# Substitutions in a Minibinder Against an Alteromonadaceae HPt Domain Protein

The starting design was a helical minibinder of 63 residues, directed at an HPt domain-containing protein from Alteromonadaceae. All structures and binding outcomes described here were computed rather than measured.

Target sequence: MQEQPMVIDFDFGLRQLNGNRSLLYRLLRKFAAEYRTLDARLQVMMAEKDIANAENLVHTLKGVSGNLGCTAVYQTSRLVNEELKLGKPEPSSLKELIEQLNETIRVIEELPDDSHTPQASDAPADAKQQTLQALTQALQHHEYINDDKLNKWLAVLDFDNSHRQSLIDAVSSLEYDKALTIIEGATA

Starting binder sequence: SDSDAYIESAALIIDVAKEEVEPVQVFLIIQNFIDRARSQGDTKAEEAVRRMYEEYAEEVAAQ

Folding the sequences together gives this model.
Amino acid sequence: MQEQPMVIDFDFGLRQLNGNRSLLYRLLRKFAAEYRTLDARLQVMMAEKDIANAENLVHTLKGVSGNLGCTAVYQTSRLVNEELKLGKPEPSSLKELIEQLNETIRVIEELPDDSHTPQASDAPADAKQQTLQALTQALQHHEYINDDKLNKWLAVLDFDNSHRQSLIDAVSSLEYDKALTIIEGATA
Amino acid sequence: SDSDAYIESAALIIDVAKEEVEPVQVFLIIQNFIDRARSQGDTKAEEAVRRMYEEYAEEVAAQ
Repeated sequence: MQEQPMVIDFDFGLRQLNGNRSLLYRLLRKFAAEYRTLDARLQVMMAEKDIANAENLVHTLKGVSGNLGCTAVYQTSRLVNEELKLGKPEPSSLKELIEQLNETIRVIEELPDDSHTPQASDAPADAKQQTLQALTQALQHHEYINDDKLNKWLAVLDFDNSHRQSLIDAVSSLEYDKALTIIEGATA
Repeated sequence: SDSDAYIESAALIIDVAKEEVEPVQVFLIIQNFIDRARSQGDTKAEEAVRRMYEEYAEEVAAQ
């Protein structure tokens, strides 16, 4: 049986935002707040036969959902946008869009709440995982890691002093395979 | 058009990023949008987002 994609593709959203999970969650929450009233707004526009504004609204929704990884809303809004361009929006397509939007909003509302204090000083375990992934990817791809960036990453990652020093030495010597081995040993 | 939706959404996301992350990270995010537009063959979107990059560079330089 084929697995259905989640309503939000978090891996895609993270890649678009250079791995910044806090920024992604804030953008998703802004998305939910902006479009919570979509159904009511579209109903008014349809009742007034204002197809042009309905198309503009869904067009913007399609763009934001596509760029944030809100895949279910992107796919359903793309269909509705095409139908609005033809002046023939189907009630079933509109219903499906609103259902996927409501499910997406519910998922966003269940995201971890870090809105009280989110600054770099309150970085949660997700920030550690994001930083580990960024460091590992940079080492795997032999990307340049300047001293300031490395020190910022290591401050988040909380390695013990031995692993921290060994990792600094390996990166400074451009021994990236050794650095990856050190990371694997420290996180096992 | 799909290009216009892409451009408008990228601008909205970049505006939020400017308030949340350091300029170097904002430039990297803008570059991701440029690269994605290029990979899709969308020259209109690519050009528009490149202008956003240039405008942000001027904005940062004015600080």

The binder laid its first two helices against a mostly helical surface. Along helix 1, D2 formed a salt bridge with target K62, A5 rested on target H59, and Y6 met target N67. Binder S9 lay against target G63, V64 and N67. Farther on, I13 and V16 covered a patch made of target L27, K30 and L68, and E20 paired with target R26.

From helix 2, binder L28, I29, N32, F33 and R36 followed the target stretch from F12 to N18, with F33 and R36 also reaching target N67. This design was the first lead, and each candidate was made from the current lead and compared with it.

## F33L

The helix 2 substitution F33L ranked far lower than the starting design. The phenylalanine had touched both Q16 and N67 of the target, whereas leucine reached only Q16. The binder shifted, and its R36 traded a hydrogen bond with target Q16 for one with the backbone of target G66. The broad ring probably spanned a gap that leucine could not.

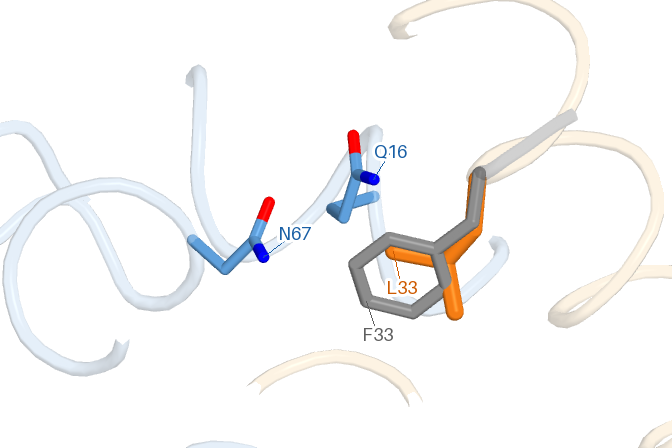
Binder F33L beside target Q16 and N67, with the old side chain in gray, the new one in orange and target residues in blue. These views use one predicted model apiece and draw its polar contacts as dashes; the discussion ignores those that don't recur across predictions.

## N32H

Also in helix 2, N32H was predicted to be strongly deleterious. Asparagine had hydrogen-bonded to the backbone of target R15 and Q16. Histidine leaned on target N18 instead, and binder R36 lost its bond to target Q16. Backbone groups demand precise geometry of a partner, which the compact amide apparently supplied better than the ring.

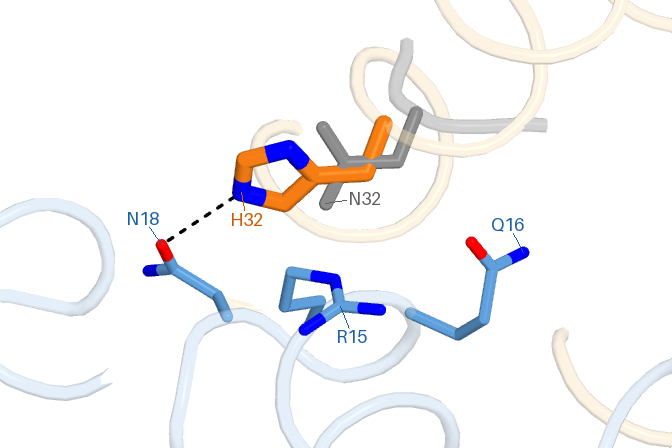
Binder N32H with target R15, Q16 and N18.

## E8K+I29L

The candidate E8K+I29L ranked far below the current lead. In helix 1, E8 had only grazed target H59 and T60, and lysine grazed T60 alone. In helix 2, leucine kept the contact that I29 had made with target L17.

The larger changes lay elsewhere, as the binder moved. Its N32 gained a hydrogen bond to target N18, but I13, F33 and R36 lost their packing against target N67, Q16 and F12, respectively. The charge reversal, the altered branching or both could have been responsible.

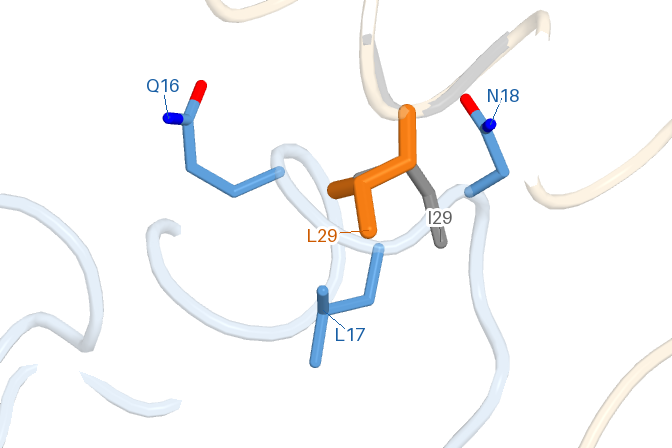
Binder I29L with target Q16, L17 and N18, the old binder superimposed on the new pose.

## Q25E

Q25E was predicted to be neutral and was not carried forward. This helix 2 glutamine had no consistent partner, while glutamate formed a hydrogen bond to N20 in a target loop. A peripheral bond of this kind may do little more than replace bonds to water.

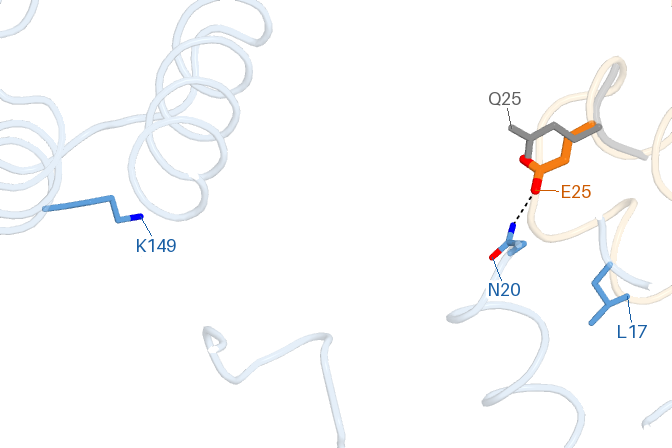
Binder Q25E with target L17, N20 and K149.

## A5H+S9N

Enlarging two helix 1 residues, A5H+S9N, gave a candidate that ranked far lower. A5 had sat against target H59 and bonded to it through the binder backbone, while S9 had hydrogen-bonded to target N67 and the backbone of G63. The variant could not be placed reliably, so its contacts were unknown. Crowding between closely apposed helices was a plausible cause, though neither substitution was isolated.

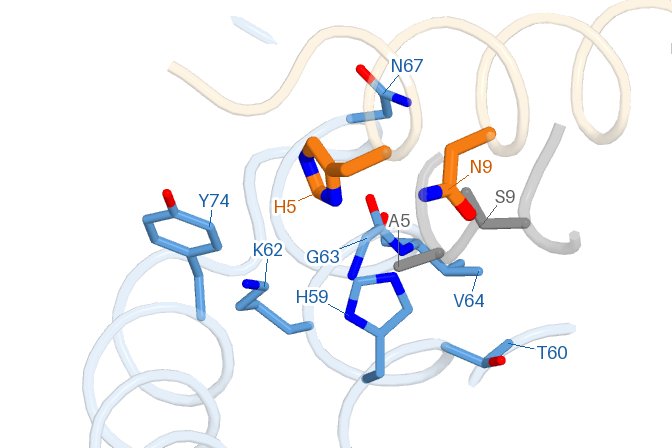
Binder A5H+S9N with target H59, T60, K62, G63, V64, N67 and Y74.

## A5D+E20L

A5D+E20L, near opposite ends of helix 1, was predicted to be highly deleterious. It put a charge where alanine had met target H59, and removed the glutamate that lay on target L23 and formed a salt bridge with R26. Leucine cannot make that bridge, but with no dependable model of the complex, the loss could not be assigned to either change.

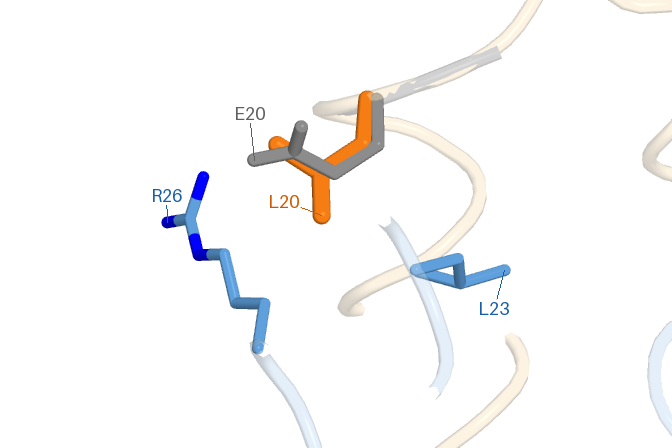
Binder E20L with target L23 and R26, the variant superimposed on the earlier design's pose.

## Y6K+L12V

The helix 1 pair Y6K+L12V ranked much lower than the current lead. Tyrosine's packing against target N67 gave way to a hydrogen bond from the backbone of K6, and valine lost the slight contact between L12 and target V64. In the shifted complex, binder F33 and R36 both let go of target Q16, suggesting that changes on one helix had unsettled the other.

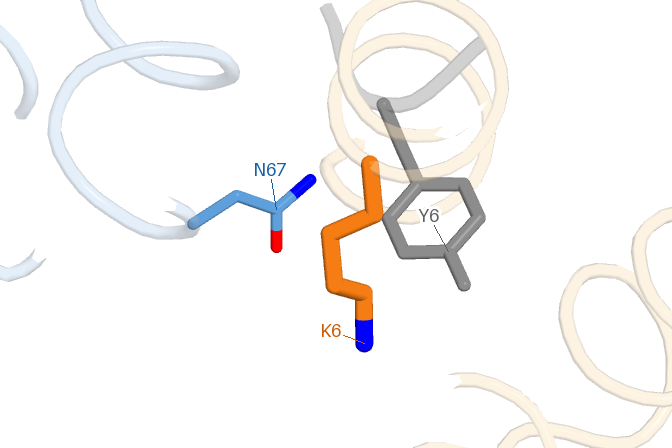
Binder Y6K with target N67.

## F33L+R36K

Combining F33L+R36K in helix 2 was predicted to be strongly deleterious. Arginine had rested on target F12 and hydrogen-bonded to Q16 and N67, the same target residues that binder F33 touched. No trustworthy arrangement emerged for the variant. Since F33L alone had already ranked far lower, the result said little about lysine.

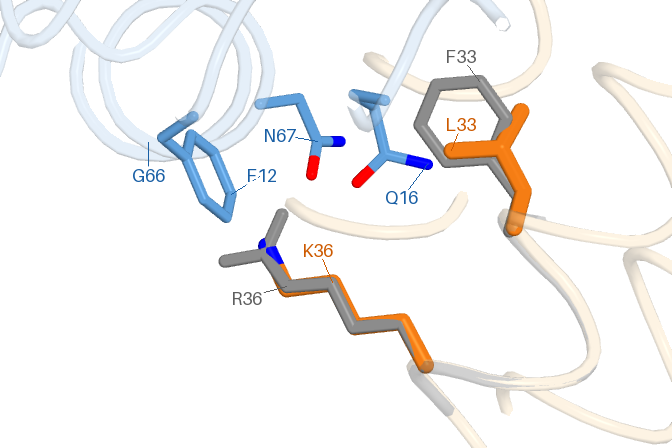
Binder F33L+R36K with target F12, Q16, G66 and N67, the variant superimposed on the earlier design's pose.

## F33M

With F33M, the design ranked far lower. Its position on the target was too uncertain to show whether methionine kept the ring's contacts with target Q16 and N67. A flexible chain and a branched one had now both fallen short, implying that the site needed the flat aromatic shape as well as hydrophobicity.

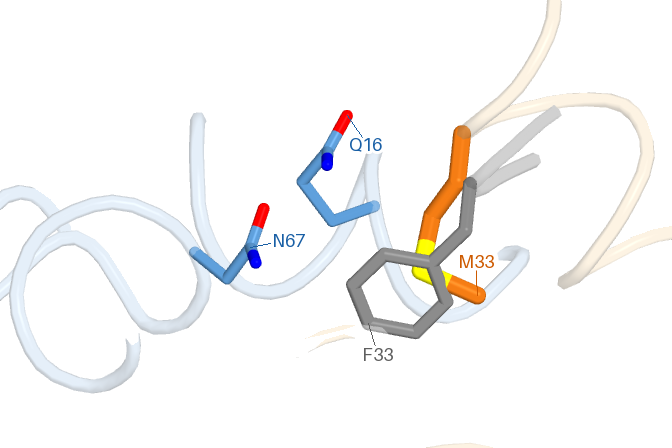
Binder F33M with target Q16 and N67.

## R50K

R50K ranked about level with the current lead, which remained the starting design. Neither residue made lasting contact with the target from this helix 3 position, and the positive charge was conserved.

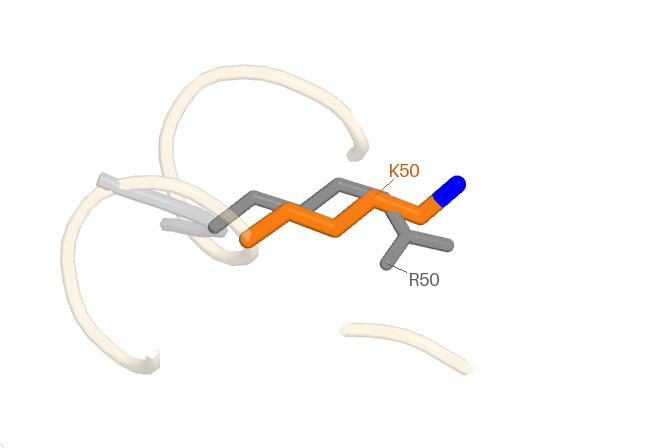
Binder R50K, with no target residue near enough to be drawn.

## V16W

In helix 1, V16W was predicted to be deleterious. Valine had touched target L27 and K30, and tryptophan spread over K30, F31, E34 and V64. As the binder moved, its E19 and E20 engaged target K30, and its I13 slid from target L27 to V64. However, binder Y6 left target N67, and S9 lost its bond to the backbone of target G63. The large ring seemed to gain its contacts at the expense of the fit along the rest of the helix.

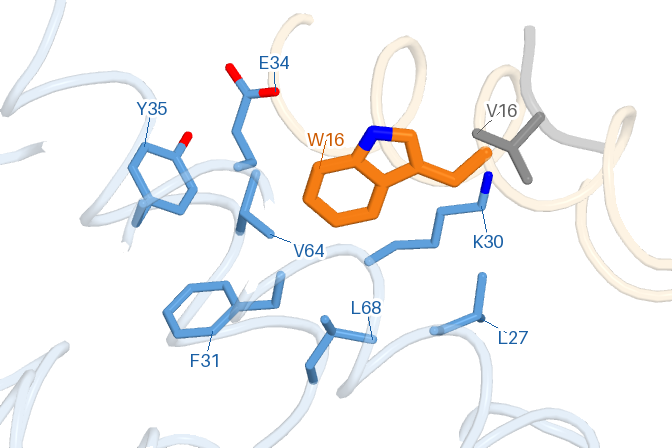
Binder V16W with target L27, K30, F31, E34, Y35, V64 and L68.

## S9G+A48G

S9G+A48G ranked higher and became the current lead. Glycine at position 9 gave up serine's hydrogen bonds and only brushed target G63, V64 and N67, but the binder resettled with E8 against target T60. Position 48, in helix 3, had no stable target contact before or after.

Glycines facing one another often let helices approach closely, and binder G9 opposite target G63 may have done so. That reading also fitted the poor showing of the candidate containing S9N, although a contribution from A48G could not be excluded.

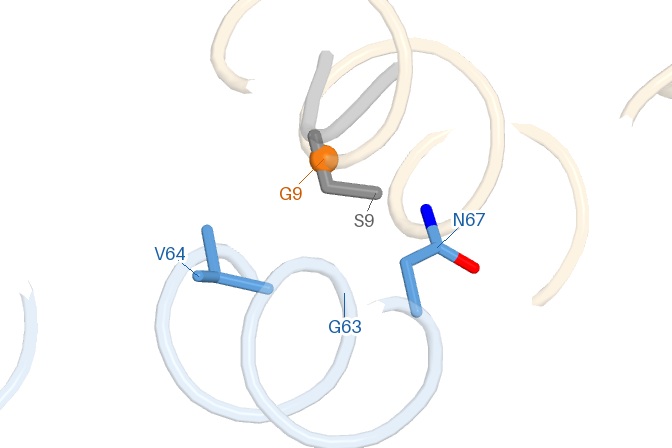
Binder S9G with target G63, V64 and N67.

## D2L

Made on the new lead, D2L ranked lower. Leucine still touched target K62 from the start of helix 1, but the salt bridge was gone, and in the altered pose binder R36 lost its hydrogen bond to target Q16. Nonpolar contact appeared to be a poor exchange for charge pairing on this basic patch.

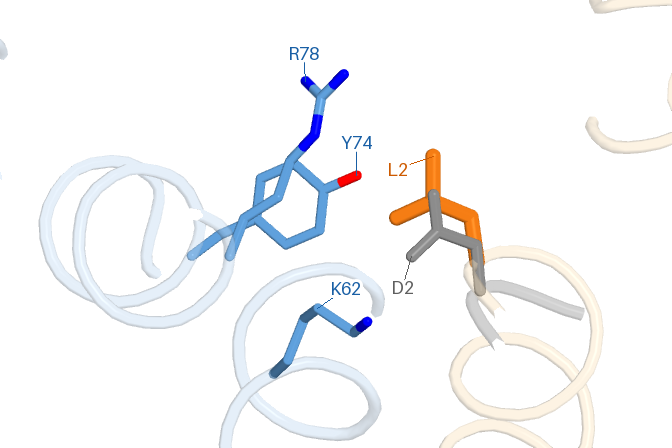
Binder D2L with target K62, Y74 and R78.

## A5S

A5S was predicted to be beneficial, and it joined S9G+A48G in the current lead. Serine preserved alanine's packing and backbone hydrogen bond with target H59. With a shift in pose, it added bonds to that histidine's side chain and backbone and came against target K62. The hydroxyl probably suited these polar neighbors while adding little bulk.

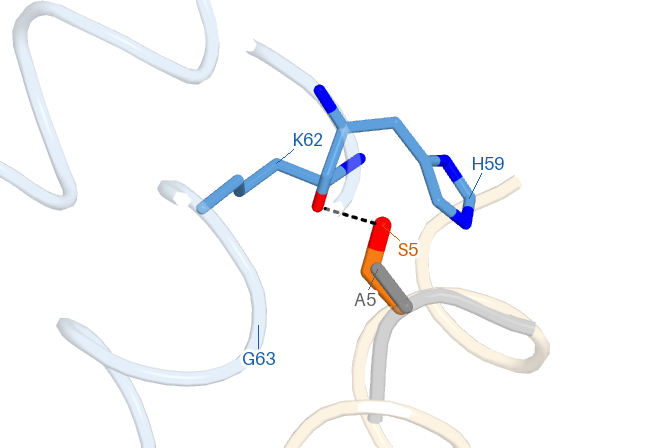
Binder A5S with target H59, K62 and G63.

## R36Y

The helix 2 substitution R36Y ranked higher than the current lead and was kept. Tyrosine gave up arginine's hydrogen bonds to target Q16 and N67 and lay against target F12 and Q16. The binder shifted, bringing its Y6 back against target N67 while S5 lost hydrogen bonding to target H59. Aromatic packing by a less flexible side chain may have outweighed the lost polar contacts.

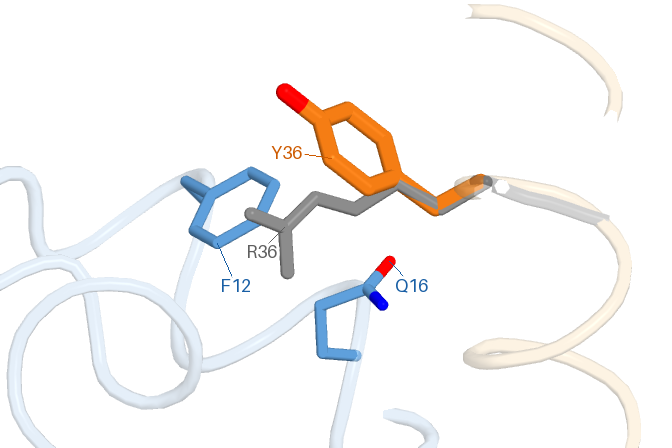
Binder R36Y with target F12 and Q16, the old binder superimposed on the new pose.

## S5H

S5H ranked far lower and was not retained. Like serine, histidine lay against target H59 and K62, and it added hydrogen bonds to both and to target N81. These contacts did not explain the decline, although it agreed with earlier hints that position 5 favored a small residue.

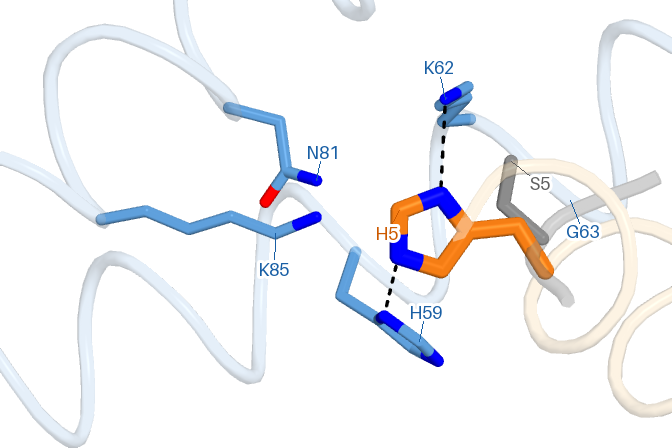
Binder S5H with target H59, K62, G63, N81 and K85.

## A5S+S9G+R36Y+A48G

The best design overall carried A5S+S9G+R36Y+A48G. It ranked far higher than the starting design, and its interface was predicted with confidence.

Final binder sequence: SDSDSYIEGAALIIDVAKEEVEPVQVFLIIQNFIDYARSQGDTKAEEGVRRMYEEYAEEVAAQ

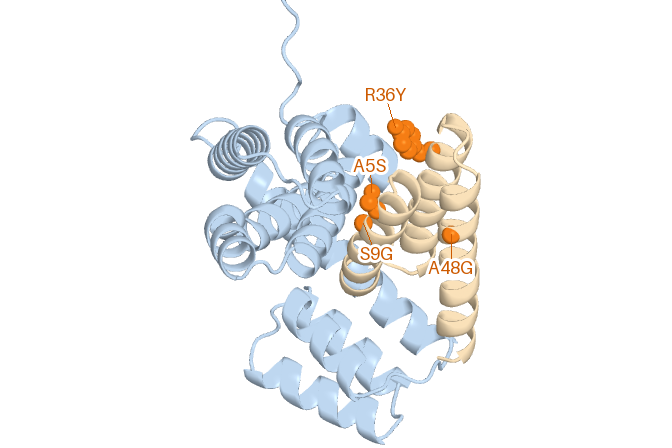
The whole final complex, with the target in pale blue, the binder in pale orange and the side chains that differ from the start as orange spheres.

## What the predictions favored

On binder helix 1, the predictions favored small residues facing the target helix from H59 to N67: serine at position 5 and, with the caveat that it arrived alongside A48G, glycine at position 9. Aspartate was preferred to leucine at position 2, where it ultimately paired with target K62 and R78. The final model also had binder E8 bonded to target H59 and T60, and E20 paired with target R26, though neither was varied alone. Aliphatic I13 and V16 covered the patch around target L27.

On helix 2, they favored an amide at position 32 to meet the target backbone near R15, and aromatic rings at positions 33 and 36 to cover target F12, Q16 and N67. The changes to avoid were bulk at positions 5 and 16, histidine at 32, a nonaromatic residue at 33 and loss of the acid at 2. Added contacts alone were a poor guide to predicted binding, which seemed to depend more on side chains that let both helices sit against the target together.